# Designing a minibinder against a DUF2505 protein

An exposed glutamate on one helix of the target, a DUF2505 domain-containing protein from Actinomycetes, sits among several side chains of the starting minibinder. Every structure and binding effect described here is computed, and none is measured.

Target sequence: MMIELGLTHPAPPPAVFEMLTDPEFIALRCASSEALSFTQSVTTTGPETVVEVERTLSTAELPELLRNFARNGIKVHETLTWGPPAADGARDVQVALDFVGQPMKMRGTMRLVATPEGSALAVRAELKAAIPLLGGKIEKVTAPFIISAIETEEKVGHEWLTSR

Starting binder sequence: MSRARVIEALAHVRRARRELEREVEELLARGDPRAERVAEVVERLWDISLRVIAESEGYTYRAEERRRRGALDRTERDRFERIP

The predicted pose of the binder on its target:
Amino acid sequence: MMIELGLTHPAPPPAVFEMLTDPEFIALRCASSEALSFTQSVTTTGPETVVEVERTLSTAELPELLRNFARNGIKVHETLTWGPPAADGARDVQVALDFVGQPMKMRGTMRLVATPEGSALAVRAELKAAIPLLGGKIEKVTAPFIISAIETEEKVGHEWLTSR
Amino acid sequence: MSRARVIEALAHVRRARRELEREVEELLARGDPRAERVAEVVERLWDISLRVIAESEGYTYRAEERRRRGALDRTERDRFERIP
Repeated sequence: MMIELGLTHPAPPPAVFEMLTDPEFIALRCASSEALSFTQSVTTTGPETVVEVERTLSTAELPELLRNFARNGIKVHETLTWGPPAADGARDVQVALDFVGQPMKMRGTMRLVATPEGSALAVRAELKAAIPLLGGKIEKVTAPFIISAIETEEKVGHEWLTSR
Repeated sequence: MSRARVIEALAHVRRARRELEREVEELLARGDPRAERVAEVVERLWDISLRVIAESEGYTYRAEERRRRGALDRTERDRFERIP
């Protein structure tokens, strides 16, 4: 199942990159998602910046179809690999989301570009559940939670970038 | 605790931390051994910021690993657990 989202931020690409790779912002967005626990890691080596987040999510509010994957919470490992900036500050990002111990993953890209209003962040990733007969249904039920998490990050980003 | 107030507080700590990070870079460029001591203060400011976030959101915070490989290369690992 393909997930496509267009996000906006009220700041130019260098400021948005700085925010999205800032351990303080990453902690705030993860806490805002109400995870049971999370860990974060930001590694910068030369022009490359890698953001890793691992979250344990509650299954209490999930449909029965999803609860069957984990009784003690769902563990999700996120890896964002930020490439170097172009001359105009645009950046490409490799996106990986792994549902630990489950035959489900998401792979794709994001692209951060300048706009007259600040920045746009285009998300294009494939969610795949390798489960016979049920994979497509599981993808359909899971996608709204992924989209909601991404939209929560955008909302927290707007608050961060406009606070004084 | 309001999120706007938290973000404002974090901005003040981050400004102070950035000034000291610049000092560490300058000390390293000269080979001054004080660089390590100032870098330790920078680490304390990171811990303050992350603890403010944890406290405001109802989490416990723990720094599991912090490594410095110069001013441009840094590895940090932080753990947050929600308070019931």

That glutamate is the target's Glu24. The binder's two helices cover it and the surrounding helical surface, while the binder's second strand pairs with a target strand. Each variant is made from the current lead, the best design so far, and compared with it. Edited residues always belong to the binder.

## The helical patch

The first variant has methionine in place of Arg3 and asparagine in place of Tyr59. Arg3 forms a hydrogen bond with the target's Ser32 and a salt bridge with Glu159; Tyr59 rests on the target's Ala31 and Phe38 and bonds to the Ala35 backbone. Together the edits are predicted to strongly disfavor binding. No reliable pose emerges, and losing the charge, the ring or both could be responsible.

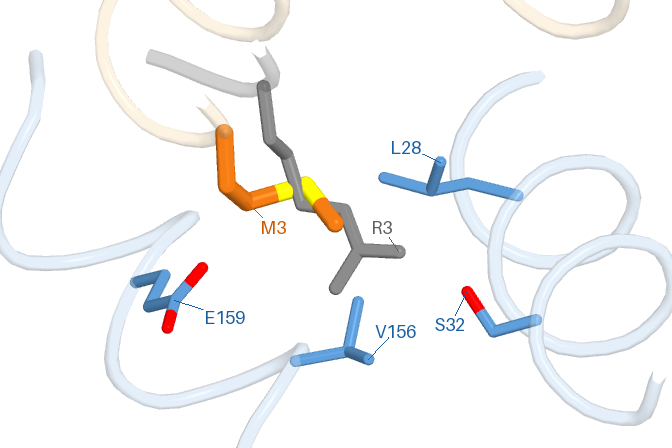
Methionine in place of Arg3 near the target's Ser32 and Glu159, with the old side chain gray, the new one orange and target residues blue. These views use one predicted model apiece and draw its polar contacts as dashes; a bond that most other predictions lack is treated as absent in the text.

Leucine in place of Ser49 changes a helix 2 residue that hydrogen-bonds to the target's Glu24. This variant should bind less tightly than the current lead. Leucine still touches Glu24 but cannot donate a side-chain hydrogen bond, probably leaving the carboxylate less well satisfied.

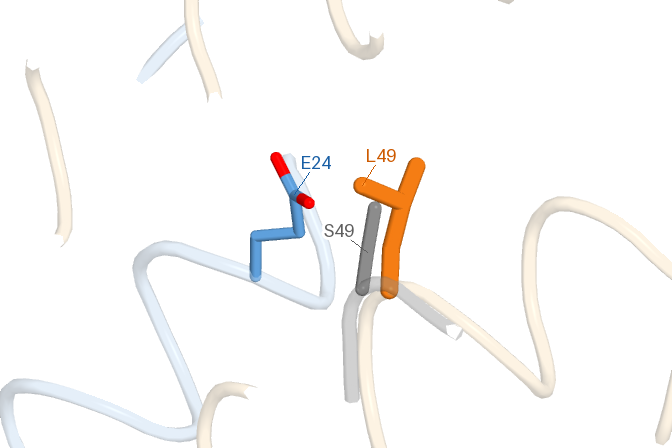
Leucine in place of Ser49 beside the target's Glu24.

Next door, isoleucine goes in place of Leu50, which also lies against the target's Glu24. The prediction is a regression from the current lead. Isoleucine additionally reaches the target's Pro23, but the binder's Ile7 loses Trp160. Branching close to the backbone may suit this helix position poorly.

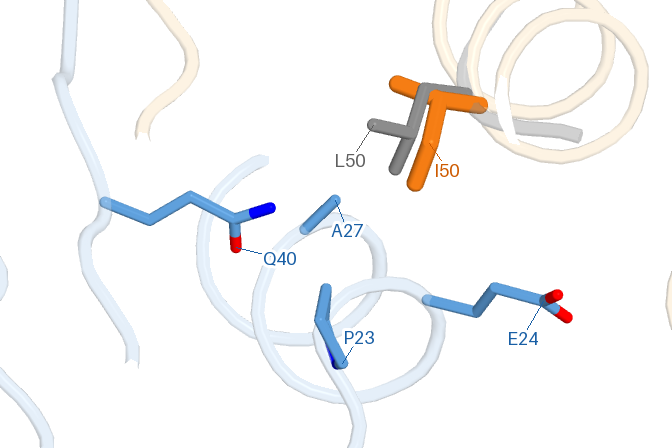
Isoleucine in place of Leu50 near the target's Pro23, Glu24 and Ala27.

## The second strand and its surroundings

Isoleucine in place of Arg74 alters a strand residue that only grazes the target's Val42, Thr43 and Thr44. Predicted affinity is maintained, and the lead stays. Isoleucine makes no lasting contact, suggesting that the arginine side chain contributes little.

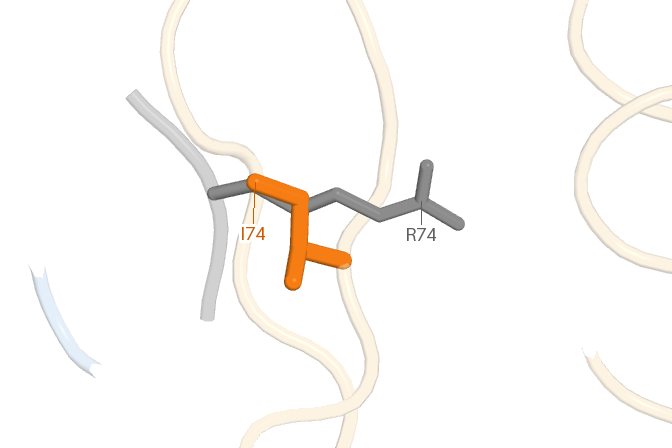
Isoleucine in place of Arg74, with the old binder laid onto the new pose and no target residue close enough to draw.

Asparagine in place of Arg74 removes the same faint contacts. Its computed influence on binding is neutral. Asparagine just brushes the target's Ser41, so this position appears tolerant of both polar and nonpolar side chains.

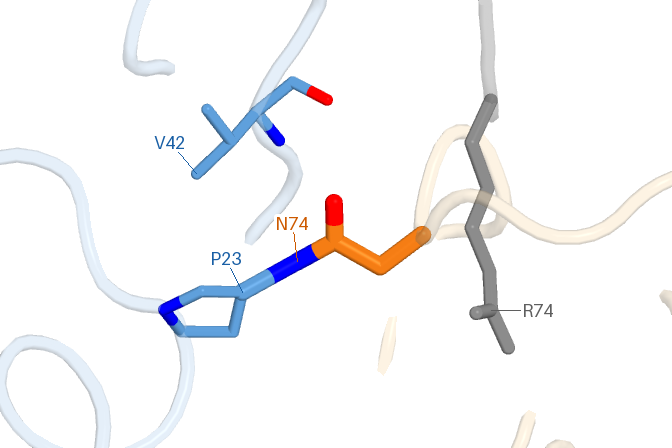
Asparagine in place of Arg74 near the target's Pro23 and Val42, with the old binder laid onto the new pose.

Aspartate in place of Arg82 reverses the charge of a residue that salt-bridges to the target's Glu34, bonds to its backbone and pairs with Leu36. The variant should bind far less tightly than the current lead. It has no dependable pose, plausibly because attraction to Glu34 becomes repulsion.

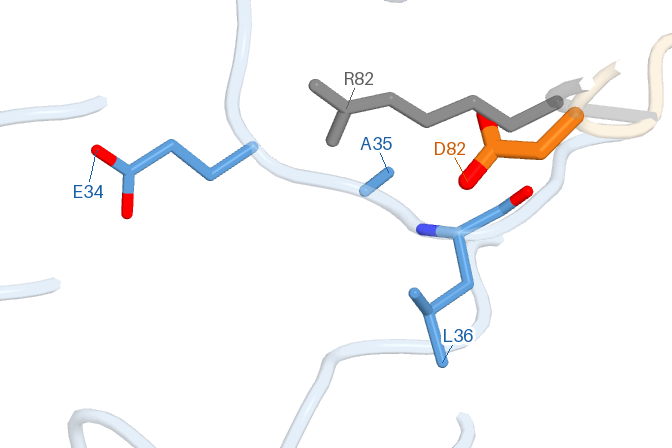
Aspartate in place of Arg82 near the target's Glu34, Ala35 and Leu36.

Another variant puts leucine in place of both Arg18, which salt-bridges to the target's Glu18, and Glu57, which lies on the target's Leu28 and Ala31. The model indicates a step back from the current lead. Leu18 has no stable partner, and Leu57 keeps only Ala31. Thinner packing may contribute, but the edits cannot be separated.

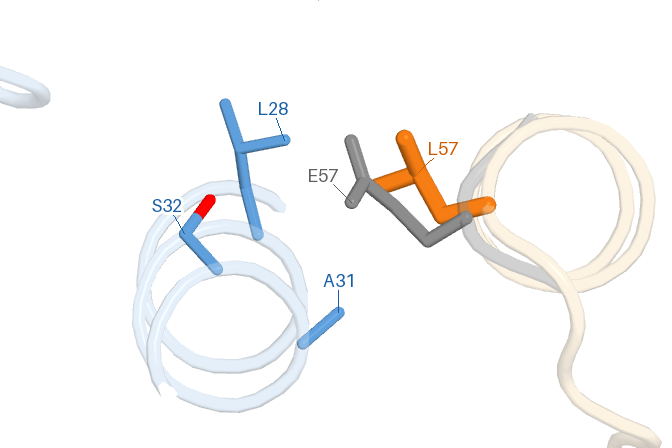
Leucine in place of Glu57 near the target's Leu28, Ala31 and Ser32.

Arginine in place of Phe80 replaces a ring that sits against the target's Ala27 and Phe38, where the two backbones also pair. Predicted affinity worsens sharply. No trustworthy pose is found, probably because a flexible, charged side chain cannot fill this nonpolar junction of helix and strand.

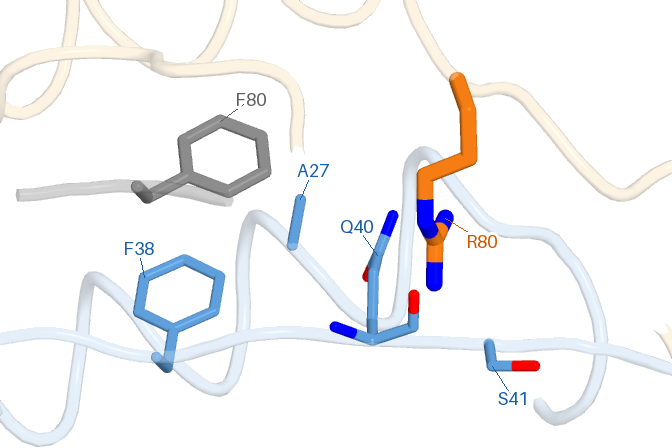
Arginine in place of Phe80 near the target's Ala27 and Phe38, with the variant laid onto the earlier design's pose.

## The periphery and the strand pairing

Serine in place of Ala4 comes with methionine in place of Arg18. Ala4 skims the target's Ser163, and Arg18 bridges to the target's Glu18. The pair is predicted to disfavor binding. Neither new residue holds a contact, and the binder's Ile7 loses the target's Trp160, although the strand pairing lengthens. Which edit matters is unresolved.

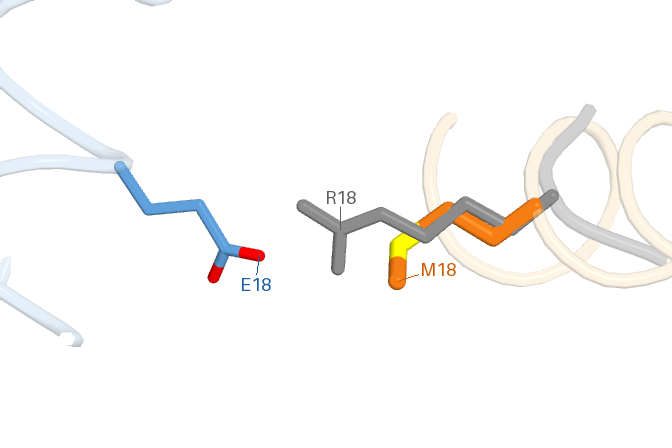
Methionine in place of Arg18 near the target's Glu18.

Serine in place of Asp78 shortens a residue that packs against the target's Gln40 and forms hydrogen bonds with it, one between backbones. This variant should bind more tightly, and it becomes the current lead. Serine keeps the hydrogen bonds, and the binder's Arg74 and Glu76 now pair with the target's Thr44 and Val42. A small, neutral side chain may let the strands settle together, though similar pairing did not rescue the previous variant.

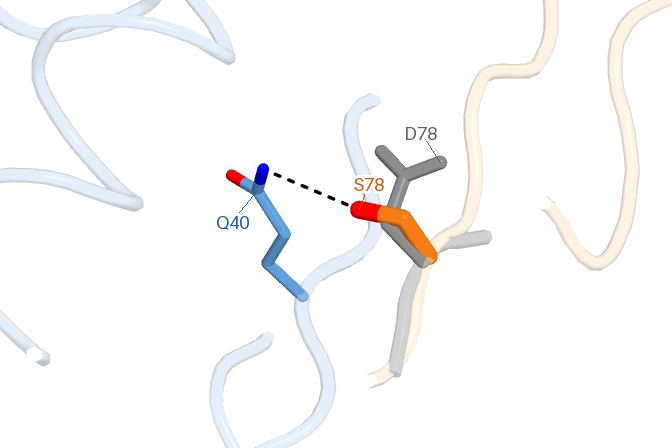
Serine in place of Asp78 beside the target's Gln40.

Glycine in place of Arg18, the partner of the target's Glu18, is combined with tryptophan in place of Arg68, which has no persistent target contact. The computed result is an improvement on the current lead, and both edits are carried forward. Neither new residue steadily touches the target, so their contacts do not explain the gain. The Glu18 salt bridge appears dispensable, which cautions against blaming it for earlier losses.

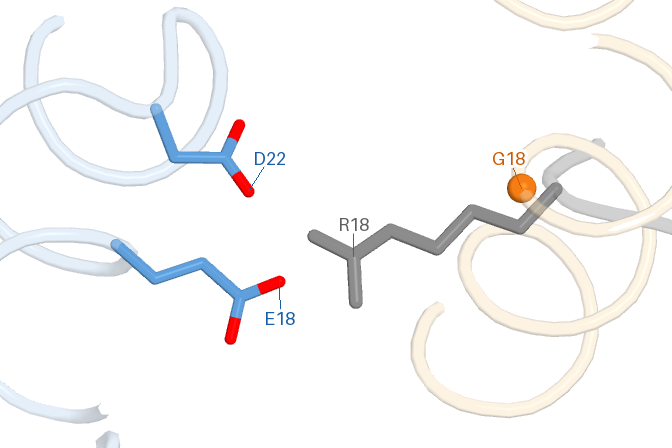
Glycine in place of Arg18 near the target's Glu18 and Asp22.

Arginine in place of Glu76 reverses the charge of a residue that touches the target's Pro23 and pairs with the Val42 backbone. Predicted affinity improves, making this the current lead. The pairing persists, and the binder's Thr75 and Glu81 gain the target's Thr43 and Ser37, while Ser78 keeps only its backbone bond. Positive charge may suit this acidic target, although Arg76 forms no salt bridge.

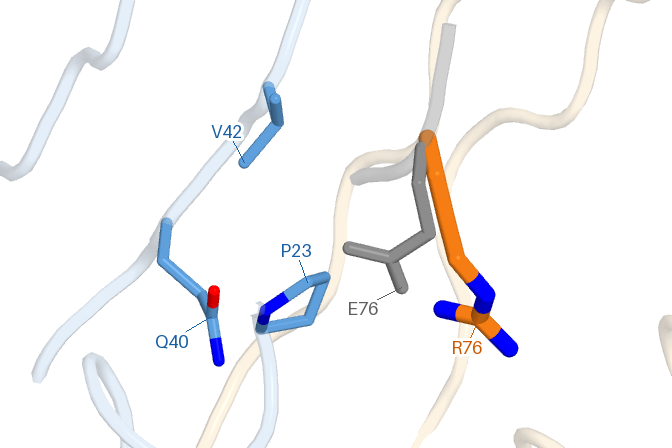
Arginine in place of Glu76 near the target's Pro23, Gln40 and Val42.

## The first helix and neighboring contacts

Glutamate in place of Ala4 lengthens a residue that scarcely reaches the target's Ser163. The predicted influence on binding is neutral, so the lead is unchanged. Glutamate lies against the target's Glu159, where added packing and like-charge repulsion may cancel.

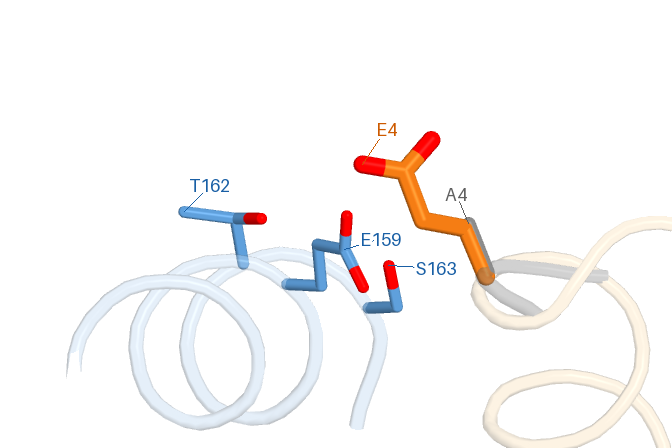
Glutamate in place of Ala4 near the target's Glu159, Thr162 and Ser163.

Valine in place of Glu8 accompanies glutamine in place of Ala11. The old residues lightly touch the target's Ser163 and Arg164, respectively. The variant should bind about as well as the current lead, which is retained. Valine packs against both target residues and glutamine holds neither, suggesting that this rim offers little.

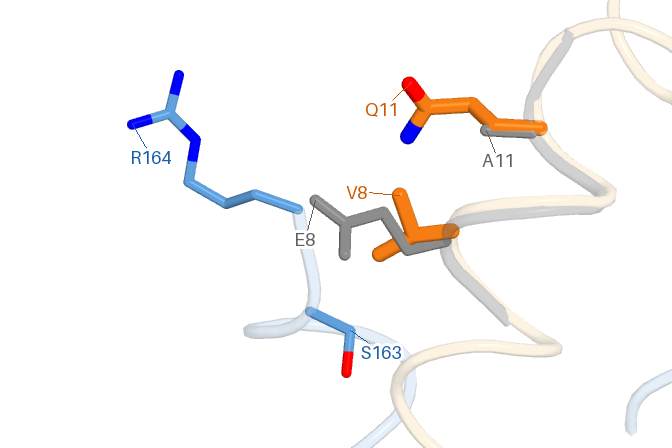
Valine in place of Glu8 and glutamine in place of Ala11 near the target's Ser163 and Arg164.

Isoleucine in place of Ala11, which grazes the target's Arg164, is paired with methionine in place of Leu50, now resting on the target's Pro23 and Glu24. A large regression from the current lead is predicted. Methionine keeps those contacts and isoleucine meets the target's Ser163, but the binder's Arg14 shifts its salt bridge from Glu24 to Asp22. Either edit could be displacing it.

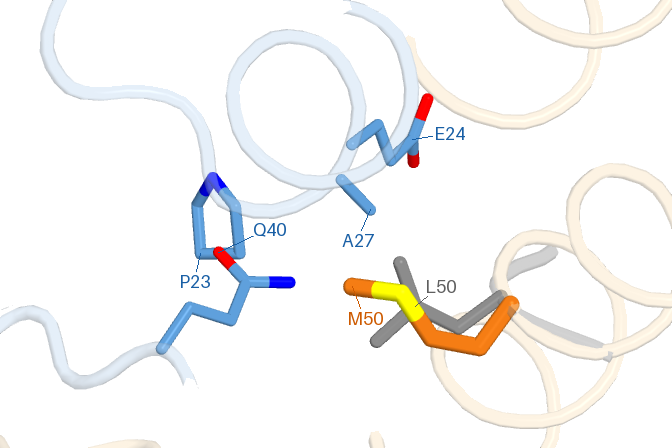
Methionine in place of Leu50 near the target's Pro23 and Glu24.

Histidine in place of Arg77 changes a strand residue lying against the target's Ser41. Modelled affinity holds steady, and the lead stands. Histidine preserves the contact, which seems not to require a full positive charge.

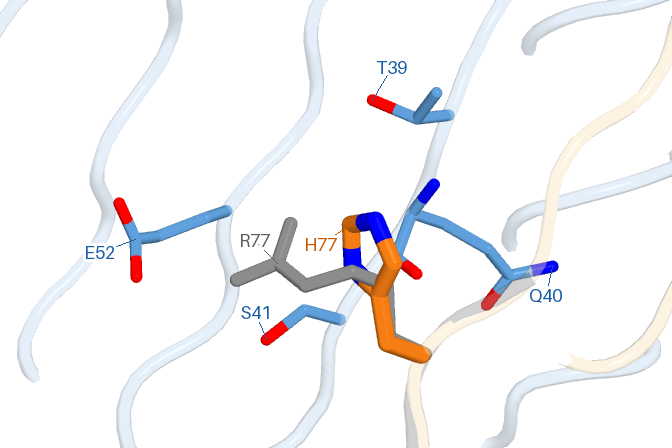
Histidine in place of Arg77 near the target's Thr39, Ser41 and Glu52.

Isoleucine in place of Arg14 comes with asparagine in place of Arg77. Arg14 packs on the target's Glu24 and Trp160 and salt-bridges to Glu24; Arg77 touches the target's Ser41. The combination is predicted to strongly disfavor binding. Both positions keep their packing and asparagine adds a hydrogen bond to Ser41, but the salt bridge disappears. That loss is the likelier cause, though it is not isolated.

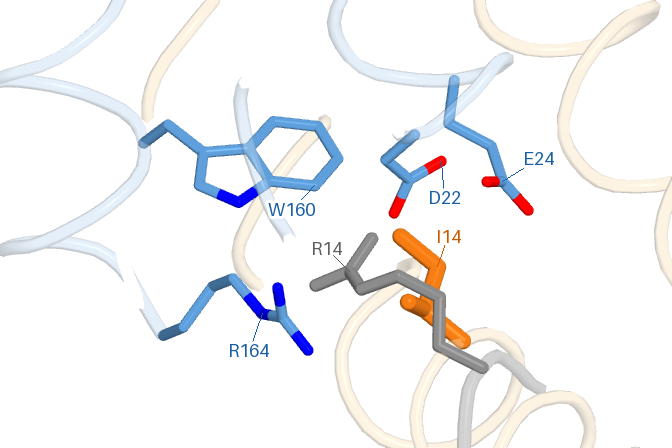
Isoleucine in place of Arg14 near the target's Glu24 and Trp160.

Tyrosine in place of Arg14 changes that same partner of the target's Glu24 and Trp160 on its own. The variant should bind less tightly than the current lead. Tyrosine leaves both for the target's Glu18 and Arg164, supporting the inference that this position needs a positive charge at Glu24.

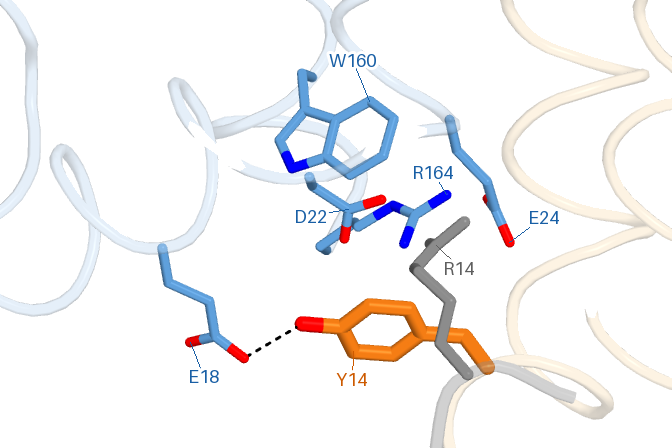
Tyrosine in place of Arg14 among the target's Glu18, Glu24, Trp160 and Arg164.

## What the target asks of a binder

The best design carries Gly18, Trp68, Arg76 and Ser78. It has a confidently modelled interface and is predicted to bind far better than the starting design.

Final binder sequence: MSRARVIEALAHVRRARGELEREVEELLARGDPRAERVAEVVERLWDISLRVIAESEGYTYRAEERRWRGALDRTRRSRFERIP

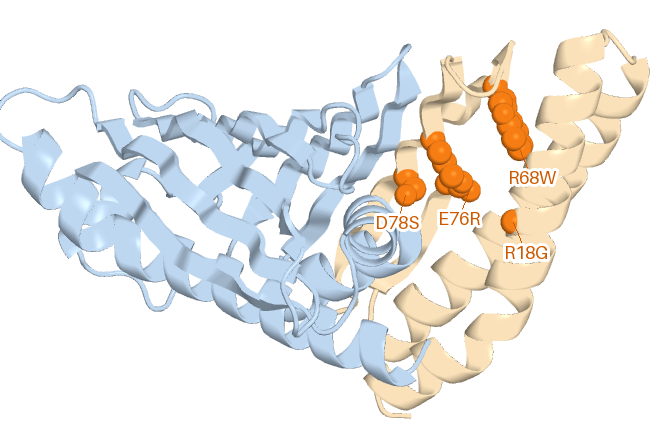
The final complex, with the target pale blue, the binder pale orange and side chains that differ from the start as orange spheres.

The predictions favor surrounding the target's Glu24 with arginine at binder position 14, a small hydrogen-bond donor at 49 and leucine at 50. They also favor an extended strand pairing, with the binder's Ser78 opposite Gln40, Arg76 opposite Val42, an aromatic ring at 80 against Ala27 and Phe38, and arginine at 82 near Glu34. The binder's Arg3 and Tyr59 appear worth keeping, although they are only tested together. Its Ile7, Arg17, Trp46 and Ile53 also cover the helical patch but remain untested.

Binder positions 4, 8, 74 and 77 appear more forgiving. The predictions argue against stripping Glu24 of its polar partners, putting a charged side chain at 80, or placing an acid at 82.